# Editing a minibinder against a phosphotyrosine phosphatase domain

A proline stands out at this site, its nonpolar ring set in a loop among charged side chains. It belongs to the target, a phosphotyrosine protein phosphatase I domain-containing protein from unclassified Desulfuromonadales, shown here as what may be a single domain.

Target sequence: MKQRALFLCTDGSCLSPMAAALVNLDFGDRLQTFCAAVTLSSLDPHAAAVTAELGIDIARLAPAPLNHYEREPFDYVITLSDQATDRCPLYFGGVKRQPMSFSDPSLTKGSEEQILAAFRATRDILRQQLGDFFRQQLAQQ

Starting binder, 85 residues: MKEEIKKMLEIMKRAEDKMEPEKFAYMVVNNFAELVKFYKLKDSKAVKKFKKLKKKVEKKIKIEDEEALKFAYEGIKLLKDLLAE

Backbone model:
Amino acid sequence: MKQRALFLCTDGSCLSPMAAALVNLDFGDRLQTFCAAVTLSSLDPHAAAVTAELGIDIARLAPAPLNHYEREPFDYVITLSDQATDRCPLYFGGVKRQPMSFSDPSLTKGSEEQILAAFRATRDILRQQLGDFFRQQLAQQ
Amino acid sequence: MKEEIKKMLEIMKRAEDKMEPEKFAYMVVNNFAELVKFYKLKDSKAVKKFKKLKKKVEKKIKIEDEEALKFAYEGIKLLKDLLAE
Repeated sequence: MKQRALFLCTDGSCLSPMAAALVNLDFGDRLQTFCAAVTLSSLDPHAAAVTAELGIDIARLAPAPLNHYEREPFDYVITLSDQATDRCPLYFGGVKRQPMSFSDPSLTKGSEEQILAAFRATRDILRQQLGDFFRQQLAQQ
Repeated sequence: MKEEIKKMLEIMKRAEDKMEPEKFAYMVVNNFAELVKFYKLKDSKAVKKFKKLKKKVEKKIKIEDEEALKFAYEGIKLLKDLLAE
């Protein structure tokens, strides 16, 4: 059976759906990925755009509110912001709880081109760092 | 704290049938450790026994199913003991 990884961010608008999609792309043969938010918001269209460049349609990922998963066991619970780490309940079940905070690209000010560049950089950093983490975790098994 | 323990026990009950026994044991130990860390719990009888259990689980490269379940249930019992304190 595939291991189950939950990605939690603050509002679900970019970090957790991007992380879930990228890890599914690179590790979908061994991991099933899920995404959630502390306070659910609409998907940021820039997140959808930069993941579409990799052939991923994250609009199909419906981030859930945190309480949807609170009785579900996971192999990994990854918190993607300091606020998500602080707000994740102690009883929120997981074999491994791993904080991995990333900058929120939606706070970028500038032209559309500058905003997209920030989202691409975040996409690439997410892919690299989560990739390194799961390569290490899965190699130990 | 007592509310968190009750919710942890509910999740552990659901996890028992959905995880390999070794992962289940590690989940129980890790969640208990997070509780001890967050509340800065002093070495009561239950916490001392938990720390010994945690060392046993973490030392093993591979834990057979029967032993893993024994460790998991020991951890669950210690959580229930802490709830009763």

The proline is the target's P73, flanked by E70, R71, E72 and D75. A second target loop supplies L90, Y91, G94 and V95. The binder meets both loops with its first two helices. Every structure and every shift in binding described here comes from computation, not experiment. Each step edits the running best and is compared with it.

## Step 1: I11A + F38K

In helix 1, the binder's I11 lies against the target's E70, R71 and Y91; in helix 2, F38 rests on target L90. The double edit leaves predicted binding about level, and the starting design stays. A11 keeps only Y91, while K38 still reaches L90, now joined by the binder's L35. Such small rearrangements may offset the lost bulk.

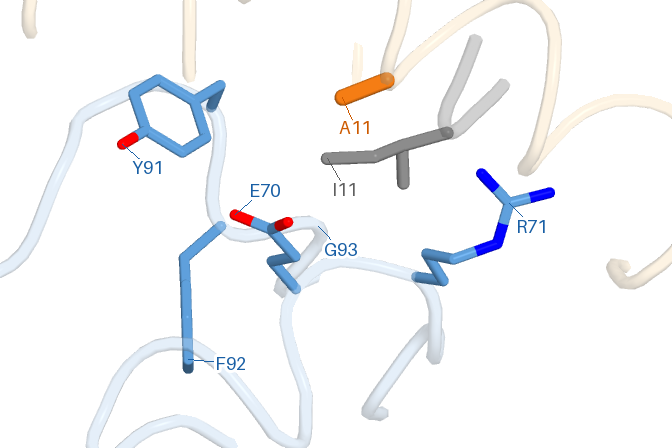
I11A near target E70, R71 and Y91, with the old side chain gray, the new one orange and target residues blue. Throughout, dashed lines are the polar contacts of just the one model drawn; the text goes by what most predictions agree on, which may be fewer bonds.

## Step 2: K18R

The binder's K18, late in helix 1, leans on target P73. Arginine makes a better predicted binder and is carried forward. Its own contacts don't explain this, since R18 sits near the like-charged target R4. The benefit may lie elsewhere: binder K7 gains a salt bridge to target E70, binder R14 reaches P73, and binder M27 meets target G94.

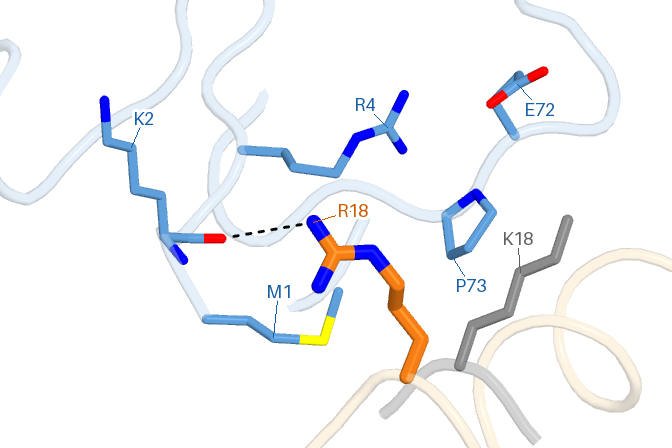
K18R beside target R4, E72 and P73.

## Step 3: E10D + A15G

In helix 1, the binder's E10 forms a salt bridge with target R71, and A15 sits on target P73. This is a far poorer predicted binder, with no reliable placement on the target. Aspartate shortens the acid's reach, and glycine removes a methyl group and tends to loosen helices; either could be responsible.

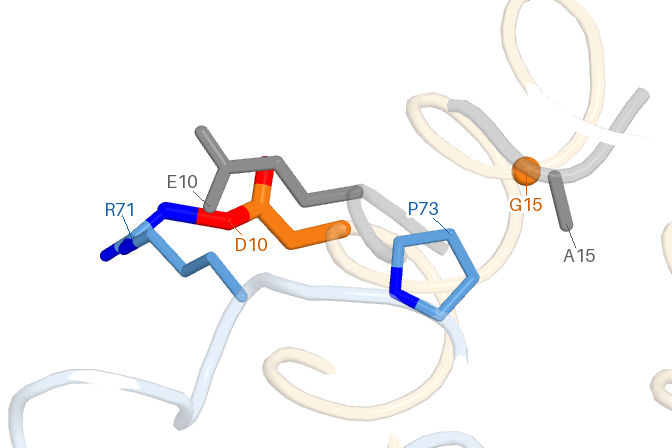
E10D + A15G facing target R71 and P73.

## Step 4: K23R

The binder's K23, early in helix 2, hydrogen-bonds to target Q3 and pairs with target D75. With arginine the design is a far better predicted binder and becomes the running best. R23 keeps the salt bridge and lies against the target's Q3, D75 and V95, while binder M27 reaches target P73. The broad, flat guanidinium group probably lets this residue both pair charges and cover surface.

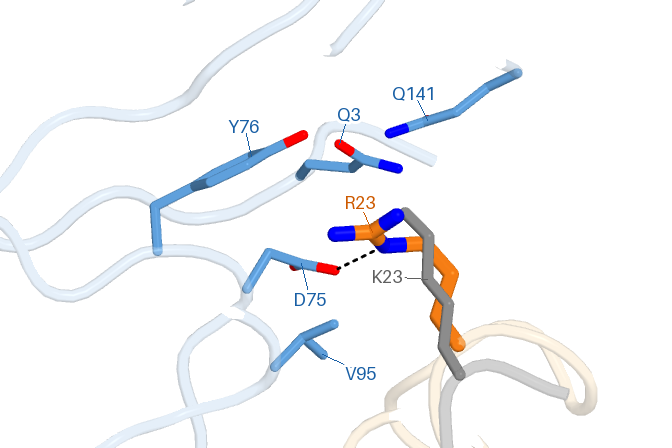
K23R among target Q3, D75, Y76 and V95.

## Step 5: R23K + F38L

These edits replace the binder's R23, which spans target Q3, D75 and V95, and F38, which rests on target L90. A far poorer predicted binder results, and the complex cannot be modelled with confidence. Undoing the previous gain is a likely contributor, though the smaller side chain at 38 may share the blame.

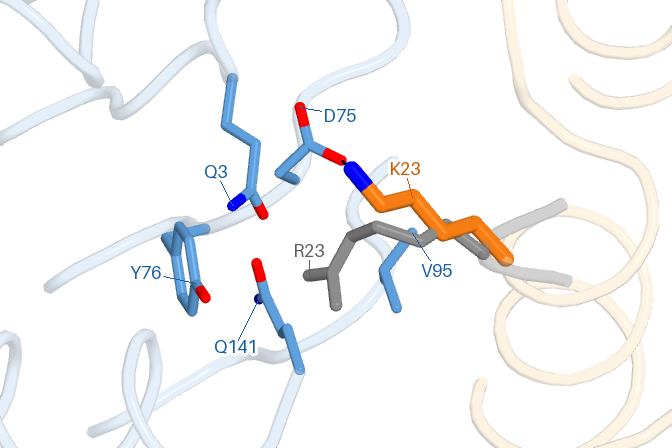
R23K among target Q3, D75, Y76 and V95.

## Step 6: I11H

The binder's I11 now nestles among target R71, P73 and Y91. Histidine makes a far poorer predicted binder. H11 trades those contacts for target E72, hydrogen-bonding to its backbone, and binder M19, R23 and M27 each lose a contact. Since alanine was tolerated in step 1, the trouble is probably the rigid, polar ring rather than the loss of isoleucine.

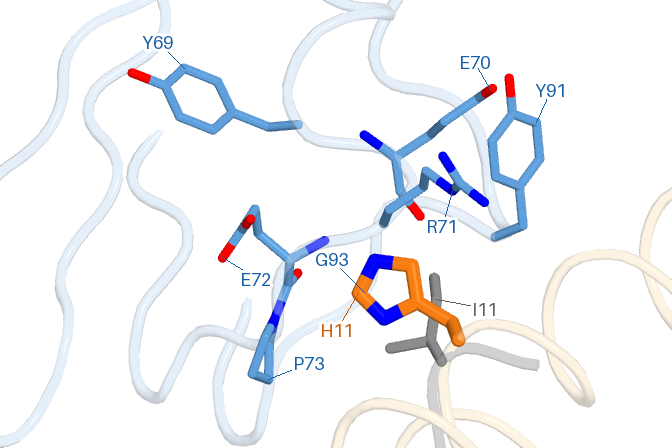
I11H near target R71, E72, P73 and Y91.

## Step 7: E4L

Near the start of helix 1, the binder's E4 only grazes target L90 and Y91. The leucine variant is a poorer predicted binder. L4 does settle against both residues, so the contacts offer no explanation. One possibility is that an acid suits the helix's first turn, where negative charge is generally stabilizing.

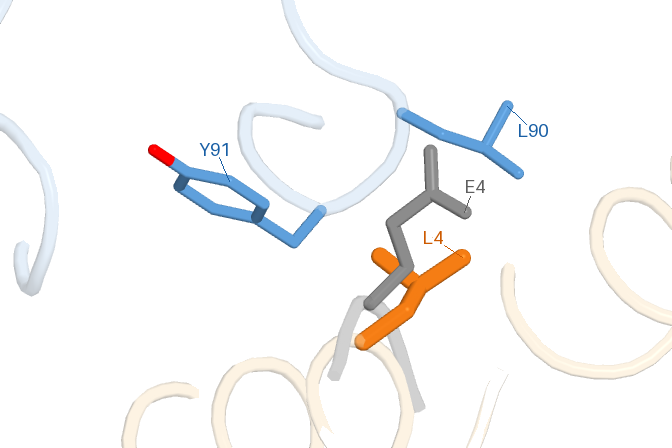
E4L beside target L90 and Y91.

## Step 8: M8S

One turn along, the binder's M8 covers target L90 and Y91. Serine gives a poorer predicted binder. S8 loses L90 and scarcely reaches Y91, which suggests that a small hydroxyl side chain leaves too much of this hydrophobic patch uncovered.

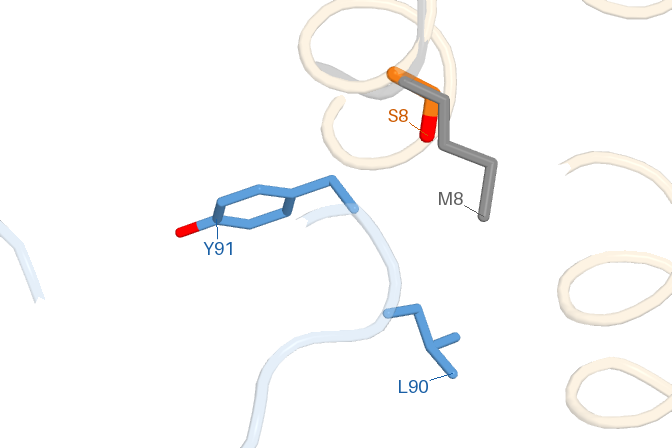
M8S beside target L90 and Y91.

## Step 9: R23M

The binder's R23 bridges to target D75 and touches target Q3 and V95. With methionine there, the design is a poorer predicted binder. M23 keeps V95 and reaches the target's terminal Q141, but the salt bridge is gone. Nonpolar contact alone apparently cannot replace what arginine offers.

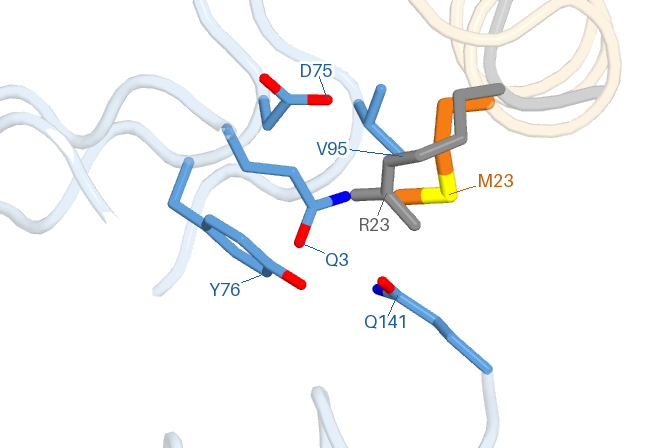
R23M among target Q3, D75, V95 and Q141.

## Step 10: R14K

In helix 1, the binder's R14 lies across target R71 and P73. Lysine is neither a better nor a poorer predicted binder, so R14 stays. K14 keeps P73, hydrogen-bonds to the R71 backbone and pairs with target E72. Either long, basic side chain seems able to serve here.

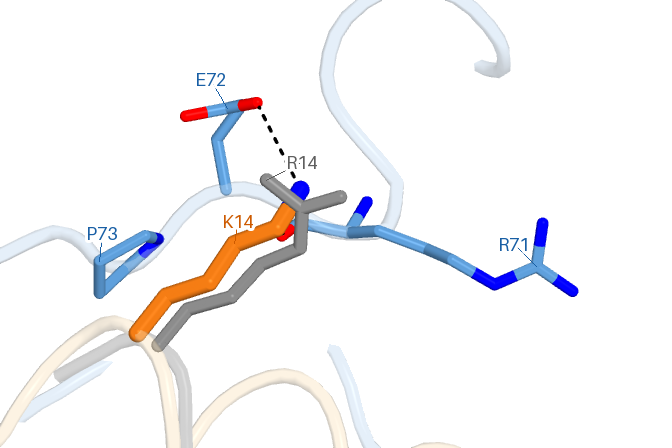
R14K facing target R71, E72 and P73.

## Step 11: R18K

In the running best, the binder's R18 forms a salt bridge with target E72. Restoring lysine makes little predicted difference, and R18 remains. K18 also pairs with E72, touches target P73 and sits near the like-charged target R4. The advantage of arginine in step 2 may therefore depend on context, as R23 has arrived since.

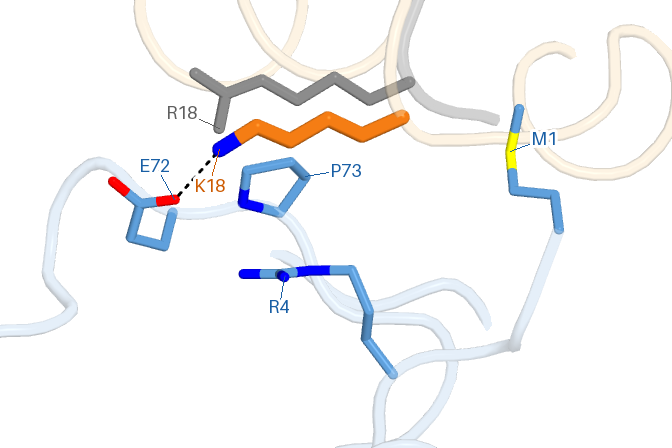
R18K beside target R4, E72 and P73.

## Step 12: K7M + A15R

In helix 1, the binder's K7 rests on target Y91 and A15 on target P73. Together the edits yield a far poorer predicted binder, without a dependable bound arrangement. Arginine may be too large for the space over the proline, but removing the charge at 7 could also matter.

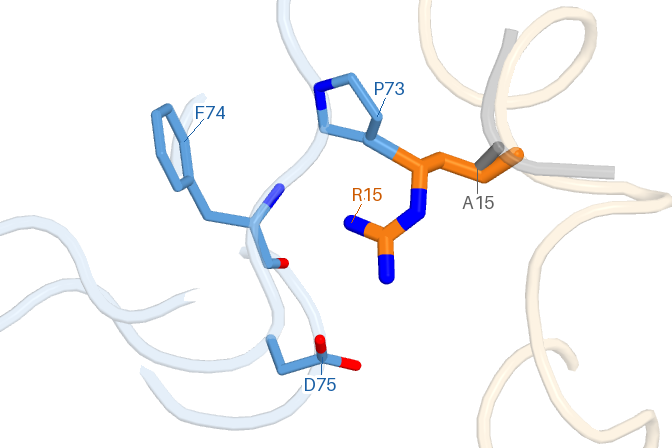
A15R near target P73, F74 and D75.

## Step 13: Y26M

The binder's Y26, in helix 2, just brushes target V95. Predicted binding is essentially unchanged with methionine, and the edit is not kept. M26 makes fuller contact with V95, and binder R23 gains a hydrogen bond to target Y76. Position 26 may be too peripheral for that to count.

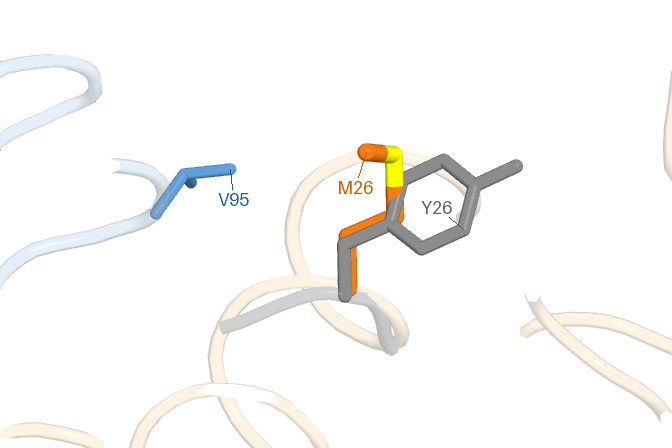
Y26M next to target V95.

## Step 14: R14Q + A15S

The binder's R14 contacts target R71 and P73, and its neighbor A15 also meets P73. This pair of edits produces a far poorer predicted binder. Q14 hardly reaches R71, S15 hardly reaches P73, and binder I11 loses the proline too. Helix 1 seems to slacken its hold on this loop, though the two edits cannot be separated.

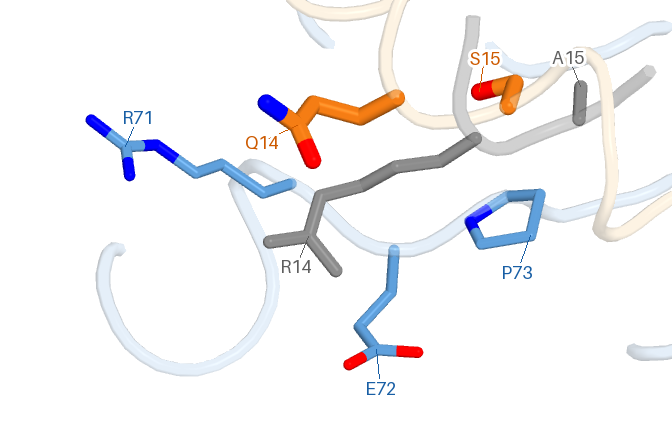
R14Q + A15S facing target R71, E72 and P73.

## Step 15: E4D + M27L

The binder's E4 skims target L90 and Y91, while M27, in helix 2, touches target P73 and V95. The combination is a better predicted binder, and both edits join the running best. D4 rests on L90, and L27 lies against target G94 and V95. Binder R14 also pairs with target E72, and binder M19 meets target D75. A shorter acid or a branched hydrophobe may fit more snugly, but neither can be credited alone.

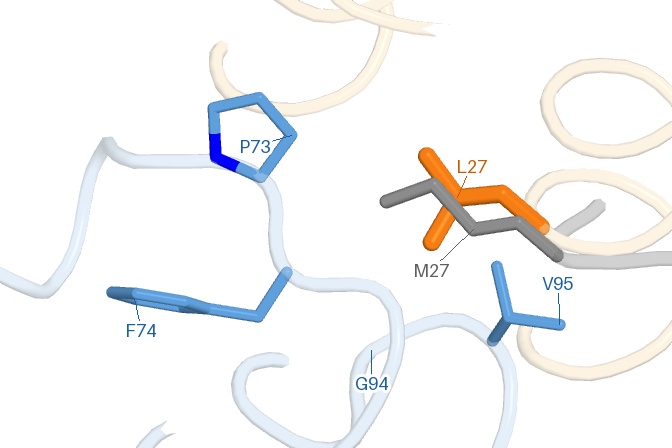
M27L near target P73, F74, G94 and V95.

## Step 16: R23K + E34V

In helix 2, the binder's R23 pairs with target D75 and touches target V95, while E34 lies at the fringe of target L90. The result is a far poorer predicted binder. V34 gains contact with L90, but K23 loses D75 and V95, hydrogen-bonding to target Q3 instead. Step 4 makes the lysine the likelier culprit, without clearing the valine.

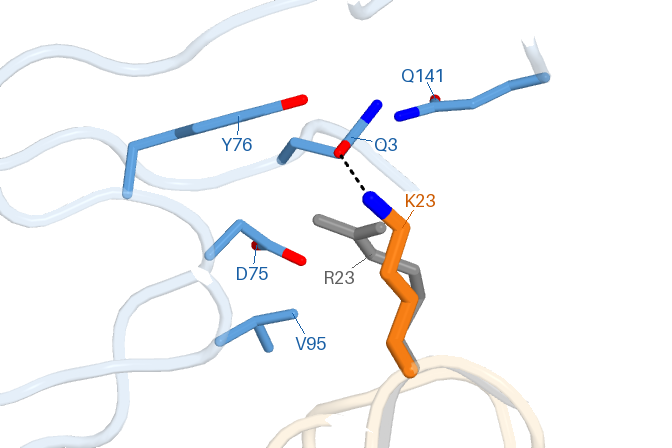
R23K among target Q3, D75, Y76 and V95.

## Step 17: R23H

This edit alone replaces the binder's R23, the partner of target D75 and V95. Histidine makes a poorer predicted binder. H23 touches target Q3 and V95, but offers D75 a hydrogen bond in place of a salt bridge. Being shorter and mostly uncharged, it probably engages the aspartate less well.

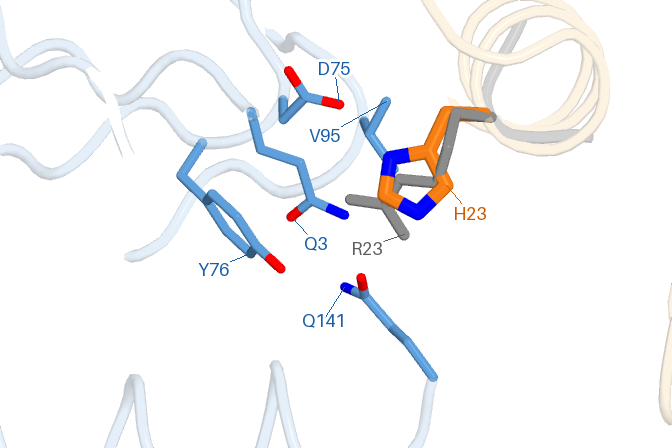
R23H among target Q3, D75, Y76 and V95.

## Step 18: R18I

The binder's R18 pairs with target E72 and touches target P73, close to the positive target R4. Isoleucine gives a comparable predicted binder, so R18 is retained. I18 lies against R4 and P73. Losing a salt bridge and relieving a repulsion may roughly cancel.

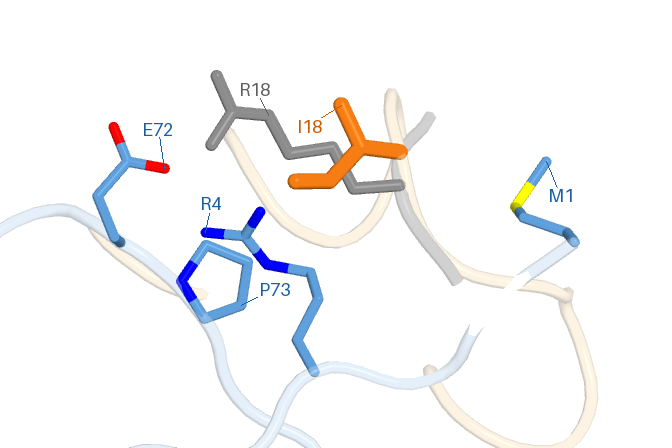
R18I beside target R4, E72 and P73.

## Step 19: N31L

The binder's N31, in helix 2, hydrogen-bonds to the backbone of target G94. The leucine version is a poorer predicted binder. L31 contacts target Y91 and G93 but cannot form that bond, and the added nonpolar contact likely fails to repay its loss.

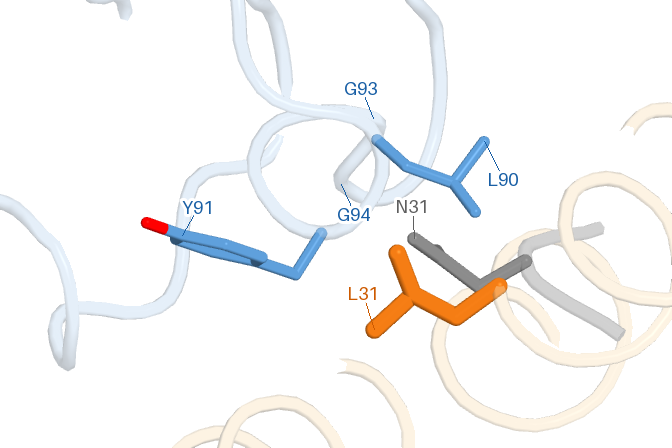
N31L near target Y91, G93 and G94.

## The resulting design

The overall best comes from step 15 and carries E4D + K18R + K23R + M27L. It is a far better predicted binder than the starting design, with a confidently modelled interface.

Final sequence: MKEDIKKMLEIMKRAEDRMEPERFAYLVVNNFAELVKFYKLKDSKAVKKFKKLKKKVEKKIKIEDEEALKFAYEGIKLLKDLLAE

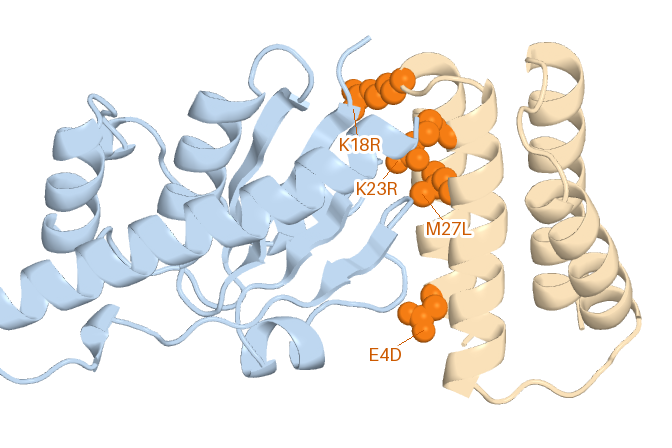
The whole final complex, with the target pale blue, the binder pale orange and side chains that differ from the start as orange spheres.

## What this target wants from a binder

Most clearly, the predictions favor arginine at binder position 23, pairing with target D75 while touching target V95. Lysine, methionine and histidine all fare less well.

Around target P73, they favor a nonpolar residue at binder 11, where histidine is costly, and a long, basic one at 14. Alanine at 15 looks worth keeping: every replacement fares badly, though always alongside another edit. The same caveat applies to binder E10 and its salt bridge with target R71. Binder positions 18 and 26 are more permissive.

On the target's other loop, the predictions favor hydrophobic cover for L90 and Y91 from binder M8, and a hydrogen bond to the G94 backbone from binder N31. Aspartate at binder 4 and leucine at 27 are favored as a pair. They argue against shrinking binder 8 to serine, or placing leucine at 4 or 31, where extra nonpolar contact comes with weaker predicted binding.